# Mutational study of a minibinder against Cmr5

The target is the bacterial CRISPR type III-B/RAMP module-associated protein Cmr5.

Target sequence: MISQDCQRAQRAYARVTARIGGESTDKYKSFALGFPALVHSCGLAQAIAYAQAKALPEYRKDLAYVVTKEMDIETLAQKARTAELPEYRRLTRDVISAASWIKRYVEAFFEKPEEGTDE

Starting binder sequence: GIKFDYDEAVKLIKKSDPKAKKISDETLKQIISTIESLLNENEFSSDDDAEAFAKEKAKELFKDYMSAKDAEKIAKKIFGHYLYVRSVLLSQ

Predicted complex (target, then binder):
Amino acid sequence: MISQDCQRAQRAYARVTARIGGESTDKYKSFALGFPALVHSCGLAQAIAYAQAKALPEYRKDLAYVVTKEMDIETLAQKARTAELPEYRRLTRDVISAASWIKRYVEAFFEKPEEGTDE
Amino acid sequence: GIKFDYDEAVKLIKKSDPKAKKISDETLKQIISTIESLLNENEFSSDDDAEAFAKEKAKELFKDYMSAKDAEKIAKKIFGHYLYVRSVLLSQ
């Protein structure tokens, strides 16, 4: 439990910090900021389907990796569609945790979309 | 307690924050070390509370170098690194 959350914090940190200064970080950040709330509001299966449709490939890859090191988004989506209720609830908590760590790190390390600069 | 590799922390913060690049490595290390010590010396109900504390301290410590808003941005980076180091220590 504590070890899994610590590993998710570490994996999210590794993925987000590797992307600092990279391309499309604005779009990555925008999606990442809203995704934990989306899981809460729409439920796991619908939120994952939305990510498959709308998120950058980089975000989908990172989300699955942060949940479980060998996970990919297609496997995560399949589990969300087929899991019995207890596993579905555990998976939902795991995805919210992973997405929340990614959100915290993009808030810290990615620049905001332009808010009115002095240039 | 939690203990940063300060060279690594400075490198990360300067990579992600242009205004931090204007501060000497020595000064930045000193401020980061101070915030780390203050975080270690206190207990917080949540990570959000700990982050708010770090932001308040950063505004004080960076007051001669940048605006309060800019200091808060650097504090978020310092705290992000703090959470990472904590996760490594707790996973042992």

All structures and binding outcomes described here are computed predictions, and none comes from an experiment.

1. The D48F/G80A/S87E/S91N mutations are predicted to compromise affinity severely relative to the starting binder, which remains the working design. In that design, binder Asp48 forms a salt bridge with target Arg104, Ser87 rests against target Cys6, and Ser91 hydrogen-bonds to target Gln10. Phenylalanine cannot supply the charge, and glutamate brings bulk and charge to a small residue's site. The variant has no reliable modelled pose, however, so the loss cannot be traced to any one mutation.

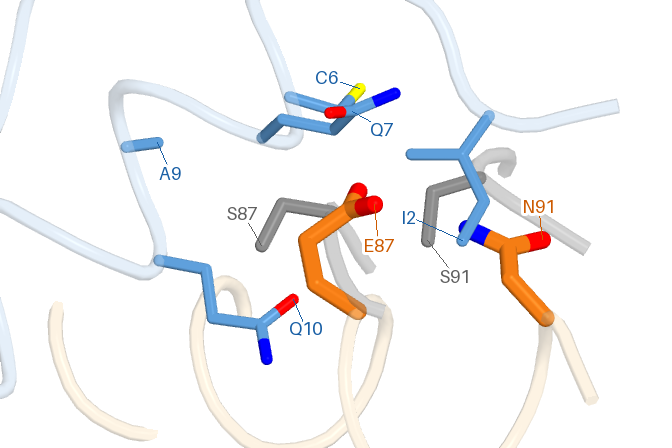
S87E and S91N near target Cys6, Gln7, Ala9 and Gln10, with old side chains in gray, new ones in orange and target residues in blue. In every panel, a dashed line is a polar contact in that particular model; the description keeps to bonds found in a majority of the models.

2. On the computed evidence, D47E/D48E/H81F/L83M is a large loss for binding. Binder Glu47 gains a salt bridge to target Arg104, but those from positions 48 and 51 disappear. Phe81 lies against target Tyr13 without the hydrogen bond that histidine made, and Met83 only grazes the target where leucine packed against its Trp101 and Arg104. Even substitutions that preserve charge or hydrophobicity alter reach and shape, which may matter here.

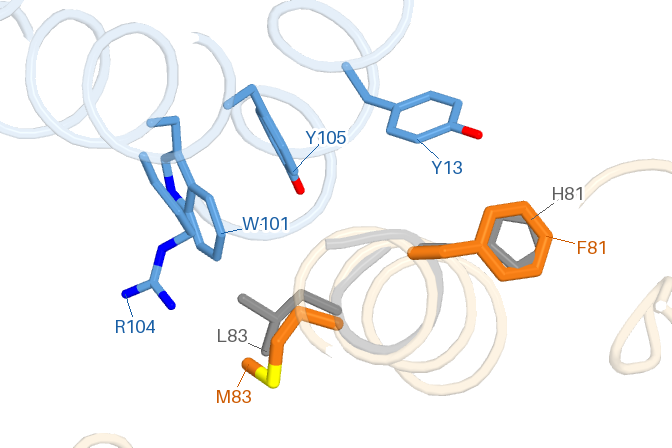
L83M and H81F with target Tyr13, Trp101, Arg104 and Tyr105.

3. Introduced into the binder, D47L/D48T/E51Q/L83I gives a much lower predicted affinity. Three acidic side chains near target Arg104 become neutral. Binder Leu47 packs against the arginine and Gln51 hydrogen-bonds to it, but Thr48 makes no lasting contact and both salt bridges are gone. Ile83 keeps target Trp101 while losing Arg104. A plausible reading is that neutral contacts are poor compensation for charge pairing.

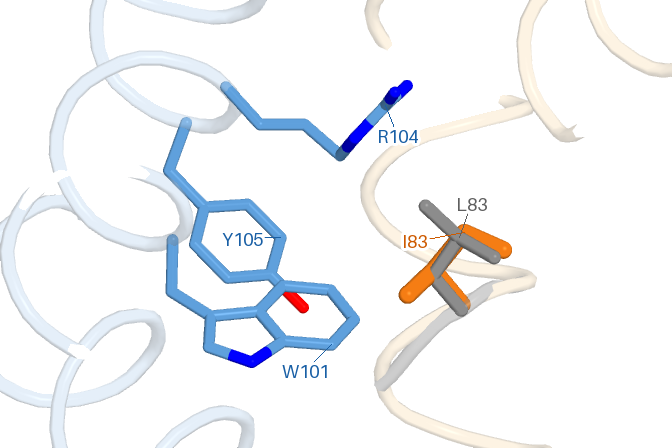
L83I with target Trp101, Arg104 and Tyr105.

4. The S87A mutation is predicted to leave affinity about the same, and it is not retained. Binder Ala87 still touches target Cys6 and now also packs against target Gln10. The hydrogen bond to Gln10 survives because it comes from the binder's backbone, so the serine hydroxyl appears dispensable. Elsewhere, binder Leu12 gains contact with target Ile20, while His81 loses its hydrogen bond to target Tyr13.

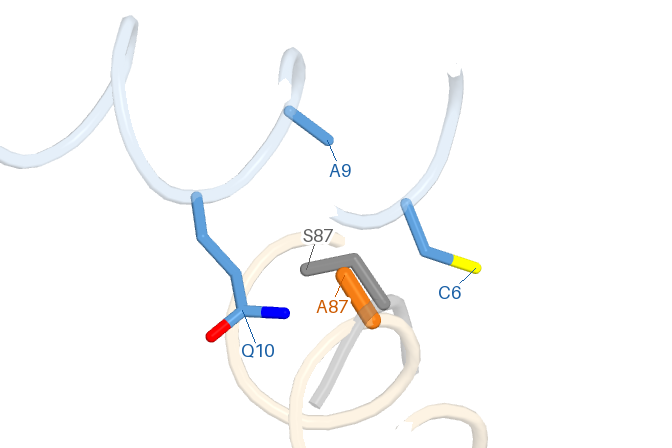
S87A with target Cys6, Ala9 and Gln10.

5. As modelled, E51G/K76G/L83I/S87G is a major setback for binding, and no dependable pose emerges. The glycines remove the binder side chains that paired with target Arg104, lay across target Glu107 and Ala108, and touched target Cys6. Glycine also tends to destabilize helices, and all three fall in helical segments. Lost contacts and a less stable fold could both contribute.

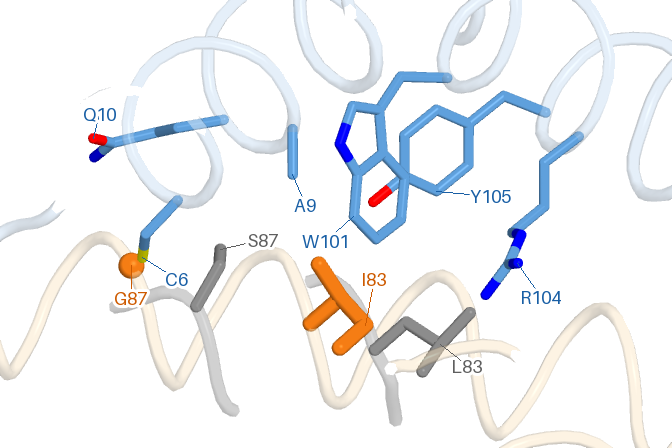
L83I and S87G with target Cys6, Ala9, Gln10, Trp101, Arg104 and Tyr105.

6. With D47Q/D48S/K77I/V88G in place, predicted affinity drops sharply. In the working design, binder Lys77 hydrogen-bonds to the backbone of target Ala108 and packs against Ala108 and Phe109, while Val88 covers target Gln10. Isoleucine has no side-chain donor, glycine offers no side chain for packing, and Ser48 lacks the charge that paired with target Arg104. The variant's pose is too uncertain to show which matters most.

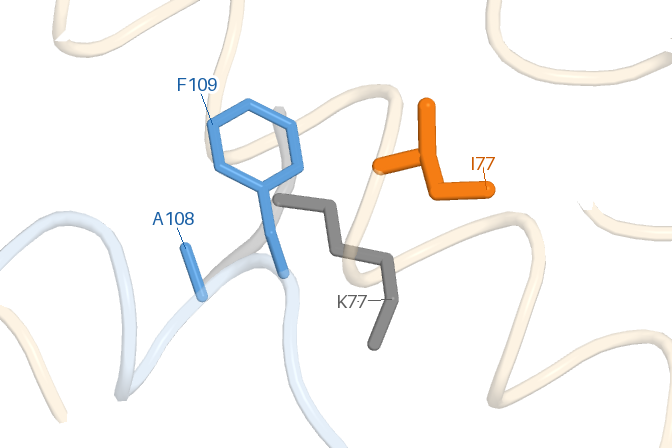
K77I with target Ala108 and Phe109.

7. The E51Q/K69Y/K77I/S87V mutations are predicted to weaken affinity. Binder Val87 reaches target Cys6, Ala9 and Trp101, but the backbone hydrogen bond to target Gln10 lapses, and Tyr69 merely brushes the target's tail. Ile77 retains target Phe109 but loses Ala108. Neither Gln51 nor the unchanged Asp48 now pairs with target Arg104. These losses seem to outweigh the added packing and the new hydrogen bonds from binder Glu8 and Lys15.

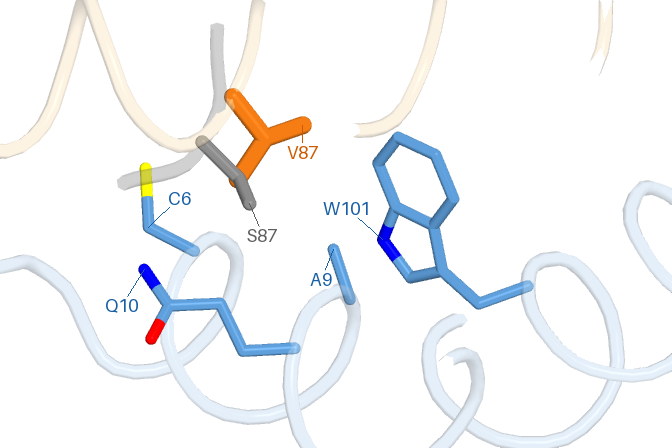
S87V with target Cys6, Ala9, Gln10 and Trp101.

8. In the predictions, R86Q is neutral for binding, and the working design stands. Binder Arg86 only skims target Trp101, and glutamine makes no stable contact. More instructive is the change around target Arg104, which gives up binder Asp48 and Glu51 and pairs with Asp47. This suggests some freedom in which acid serves the arginine.

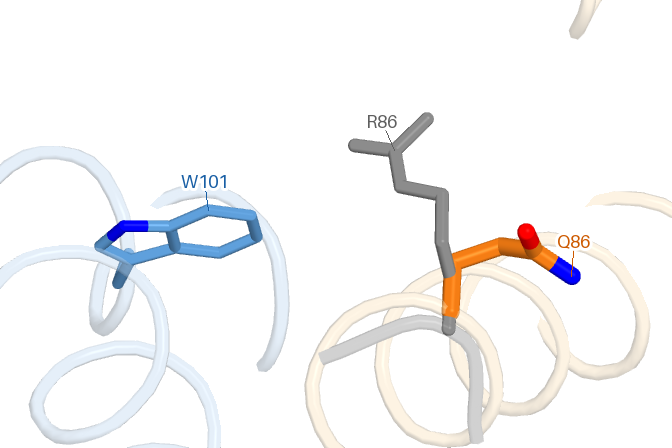
R86Q with target Trp101.

9. Placed in the binder, D48E/K77R/F79V/S87N gives a greatly reduced predicted affinity. Binder Glu48 again fails to engage target Arg104. Arg77 keeps the positive charge and the contact with target Phe109, but not the hydrogen bond to target Ala108. Asn87 touches only target Cys6, and Val79 loses a marginal contact with Arg104. The unchanged binder Leu83 also leaves target Trp101, suggesting that the long fifth helix sits less well as a whole.

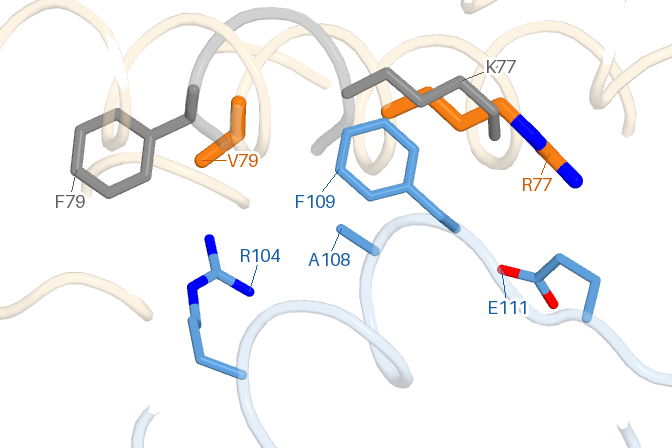
K77R and F79V with target Arg104, Ala108, Phe109 and Glu111.

10. The G80A mutation is predicted to boost affinity, and this variant becomes the working design. Binder Gly80 scarcely reaches target Tyr13, Tyr105 and Phe109, whereas alanine packs against the latter two rings. The methyl group probably fills a small hydrophobic gap, and it may also steady the helix. Binder Lys15 gains a hydrogen bond to the backbone of target Ile20, although Leu12 leaves target Phe109 and His81 loses its bond to target Tyr13. The same mutation was present in variant 1, where its companions evidently masked the benefit.

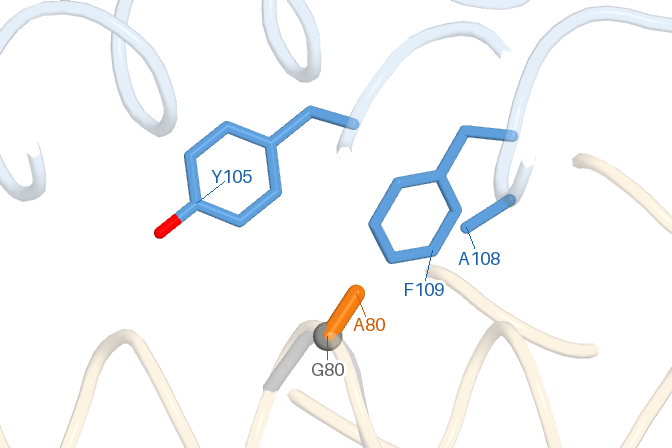
G80A with target Tyr105, Ala108 and Phe109.

11. By calculation, A9L/D17H/P18K/S87A is a gain for binding, and all four mutations pass into the working design. Binder Asp17 had no stable contact, but His17 packs against target Glu111 and hydrogen-bonds to it. Removing a negative charge near that glutamate may help too. Binder Lys73 also meets Glu111, and Leu12 and His81 recover the contacts just lost. Leu9 and Lys18 have no lasting contact with the target, while Ala87 keeps target Cys6 but not the bond to Gln10. His17 is an attractive explanation, but no variant isolates it.

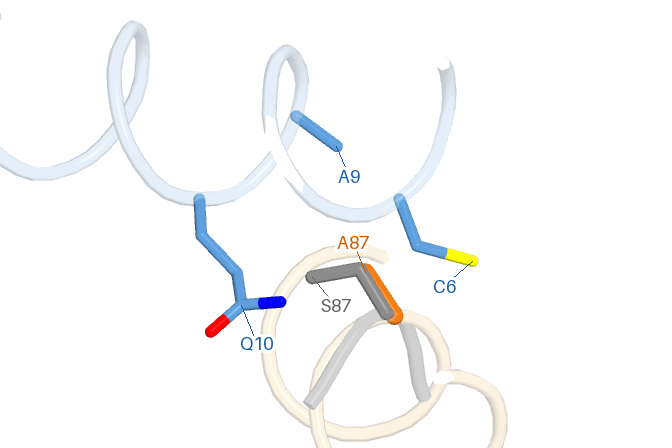
S87A with target Cys6, Ala9 and Gln10.

12. Added to the working design, L12R/K76I/Y84D/L90M gives a far poorer predicted affinity and no trustworthy pose. Binder Leu12 normally lies against target Tyr13, Thr17 and Phe109, and Tyr84 against target Gln10 and Tyr13. Arginine and aspartate would put charges into these packing sites, where shedding water is costly. That is a likely cause, although the mutations also alter the binder side chains facing target Glu107, Ala108 and Cys6.

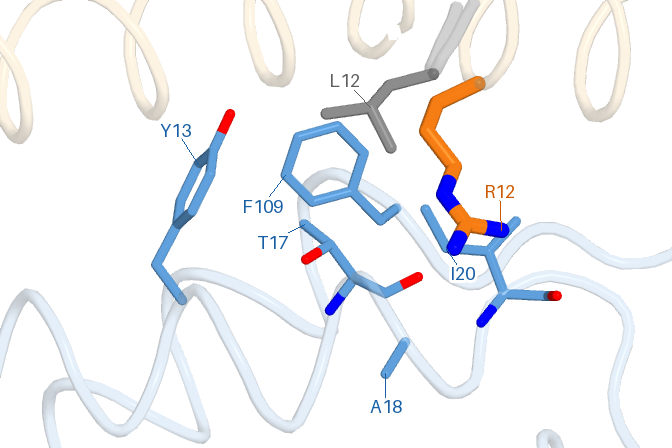
L12R, with the variant laid onto the earlier design's pose, near target Tyr13, Thr17, Ala18, Ile20 and Phe109.

13. The S67D mutation is expected to spare affinity, and it is not carried forward. Binder position 67 lies in a loop, and neither serine nor aspartate makes a persistent contact with the target. The added charge is presumably tolerated because it stays in solvent.

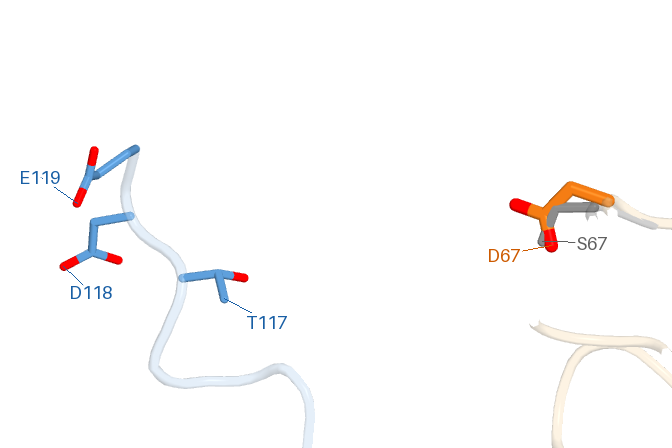
S67D with target Thr117, Asp118 and Glu119.

14. On the computed evidence, S16A makes little difference to binding, so the working design keeps its serine. Binder Ala16 packs against target Ile20 and Phe109 just as Ser16 does, implying that small size matters more than the hydroxyl. Nearby, binder Leu12 trades target Tyr13 and Phe109 for Ile20 without apparent cost.

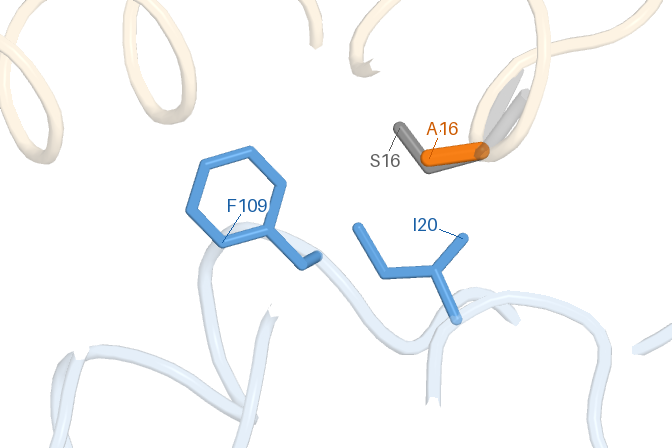
S16A with target Ile20 and Phe109.

15. Introduced together, D70L/K77I/H81W/L90V gives a lower predicted affinity. In the working design, binder Lys77 forms a salt bridge with target Glu111 as well as its hydrogen bond to target Ala108. Isoleucine forfeits both and keeps only target Phe109. Trp81, despite its size, makes only glancing contact and no hydrogen bond to target Tyr13. Val90 still touches target Cys6, and Leu70 stays clear. Binder Lys73 picks up bonds to the target's backbone but approaches the like-charged target Lys29, so its compensation may be only partial.

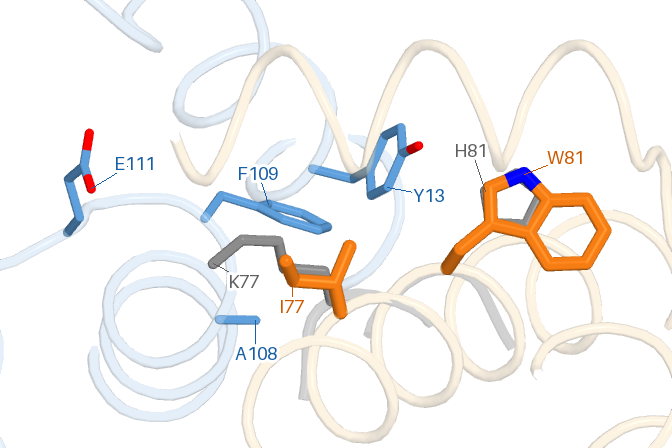
K77I and H81W with target Tyr13, Ala108, Phe109 and Glu111.

16. The S16W/D47Q/S67N/K76R mutations are predicted to compromise affinity heavily. Several contacts are new: binder Trp16 reaches target Gly21, Lys112 and Pro113, Gln47 hydrogen-bonds to target Arg104, and Arg76 pairs with target Glu111. Yet position 16 leaves target Phe109, binder Leu12 leaves target Tyr13 and Thr17, and binder Asp70 comes near the like-charged target Glu114. The large indole may displace the first helix, exchanging well-fitted packing for peripheral contacts.

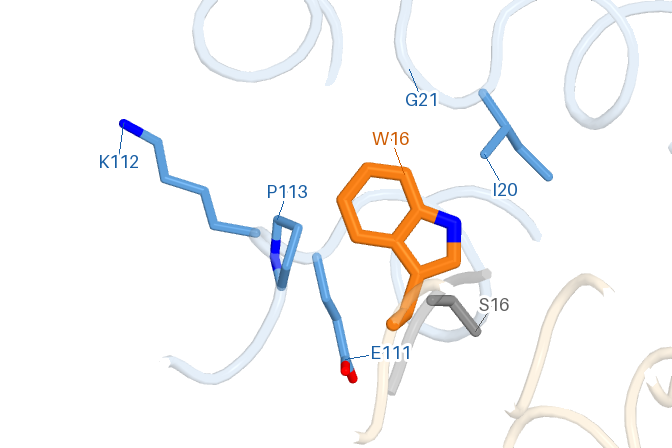
S16W, with the old binder laid onto the new pose, near target Ile20, Gly21, Glu111, Lys112 and Pro113.

17. As modelled, S16N/K19N/S24D/L83I is a large loss for binding. Binder Asn16 only grazes target Ile20 and Phe109, and neighbouring His17 loses its hold on target Glu111. Ile83 once more keeps target Trp101 but not Arg104, while Asn19 and Asp24 make no stable contacts. The result is consistent with a preference for a small residue at 16 and for leucine's shape at 83, though it separates neither effect.

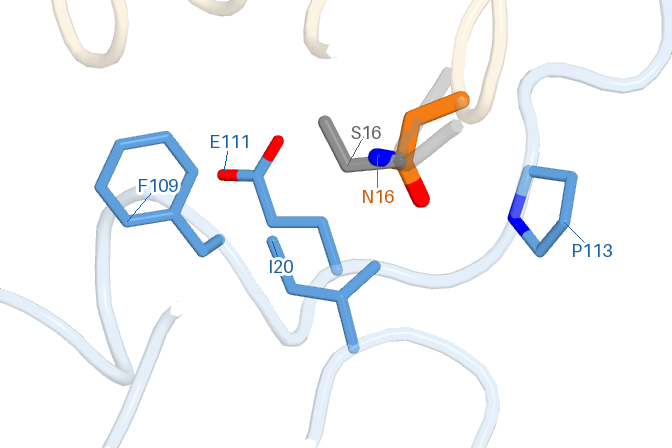
S16N with target Ile20, Phe109, Glu111 and Pro113.

18. With K15Y/Y84L/A87E/L90N in the binder, predicted affinity falls steeply. Binder Glu87 sits close to target Asp5, where repulsion is likely, and Asn90 loses leucine's contact with target Cys6. Tyr15 packs against target Ile20 and Gly21 but gives up the hydrogen bond to the Ile20 backbone. Leu84 still covers target Gln10 and Tyr13, so it is a less obvious cause. Binder Ser16 also loses target Ile20 and Phe109.

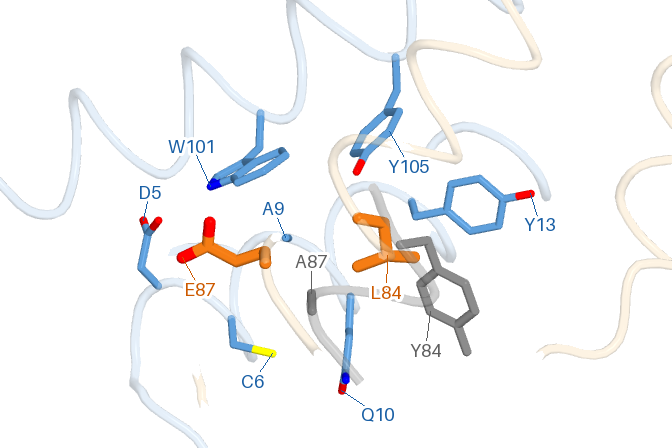
Y84L and A87E with target Asp5, Cys6, Ala9, Gln10, Tyr13, Trp101 and Tyr105.

19. The L12E/K15A/A68I/S91R mutations are predicted to reduce affinity drastically, and the complex cannot be placed with confidence. Binder Glu12 would bring charge against target Tyr13 and Phe109, and Ala15 cannot reproduce lysine's reach to target Ile20. Arg91 replaces a compact hydrogen-bond partner of target Gln10, while position 68 had no contact to lose. Charges of either sign at position 12 have now accompanied large predicted losses, though always alongside other mutations.

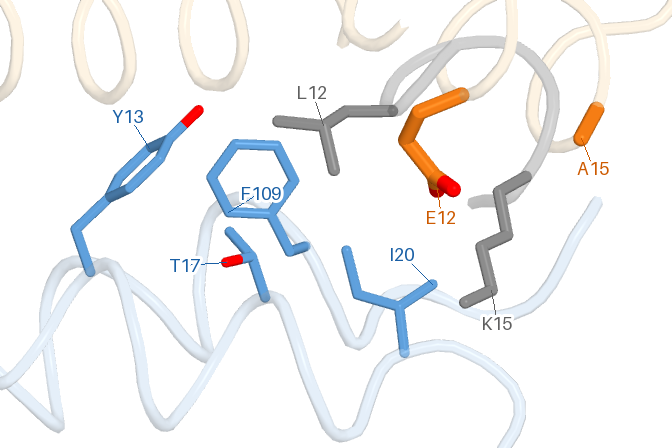
L12E and K15A with target Tyr13, Thr17, Ile20 and Phe109.

The best design overall is variant 11, which carries A9L/D17H/P18K/G80A/S87A. Its modelled interface is confident, and it is predicted to bind far better than the starting binder.

Final binder sequence: GIKFDYDELVKLIKKSHKKAKKISDETLKQIISTIESLLNENEFSSDDDAEAFAKEKAKELFKDYMSAKDAEKIAKKIFAHYLYVRAVLLSQ

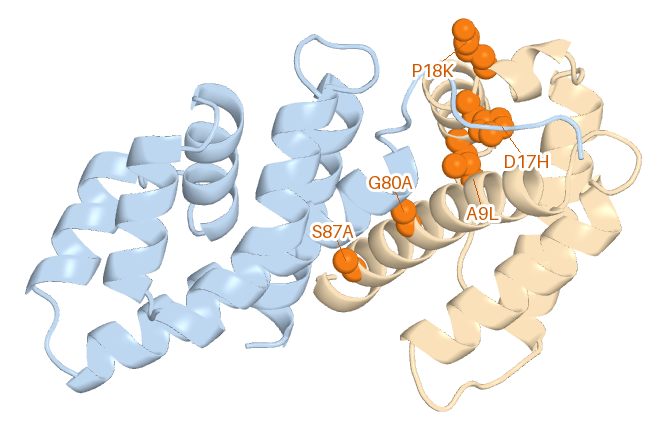
The whole final complex, with the target in pale blue, the binder in pale orange and the side chains that differ from the start as orange spheres.

The predictions favor a binder that fits closely against the target's aromatic residues. Binder Ala80 against target Tyr105 and Phe109 has the clearest support, being the only gain obtained from a single mutation. Around it, the favored binder residues are leucine at 12 for target Tyr13 and Phe109, leucine at 83 for target Trp101 and Arg104, and tyrosine at 84 for target Gln10 and Tyr13. Binder positions 16 and 87 suit serine or alanine, with Val88, Leu90 and Ser91 completing the contact with target Cys6 and Gln10.

At the polar margins, the predictions favor acidic side chains facing target Arg104, supplied here by binder Asp48 and Glu51. They also favor binder His17 and Lys77 beside target Glu111, with Lys77 and Lys15 bonding to the target's backbone at Ala108 and Ile20, and Lys76 lying across target Glu107 and Ala108. Binder His81 bonds to target Tyr13, although that bond can lapse without a predicted penalty.

Best avoided in the binder are charge at 12 or 84, larger residues at 16 or 87, an acid near target Asp5, glycine at helical contact positions, and removal of the charges that face target Arg104 and Glu111. These cautions come from variants with several mutations, so they are less certain than the predicted preference for alanine over glycine at position 80.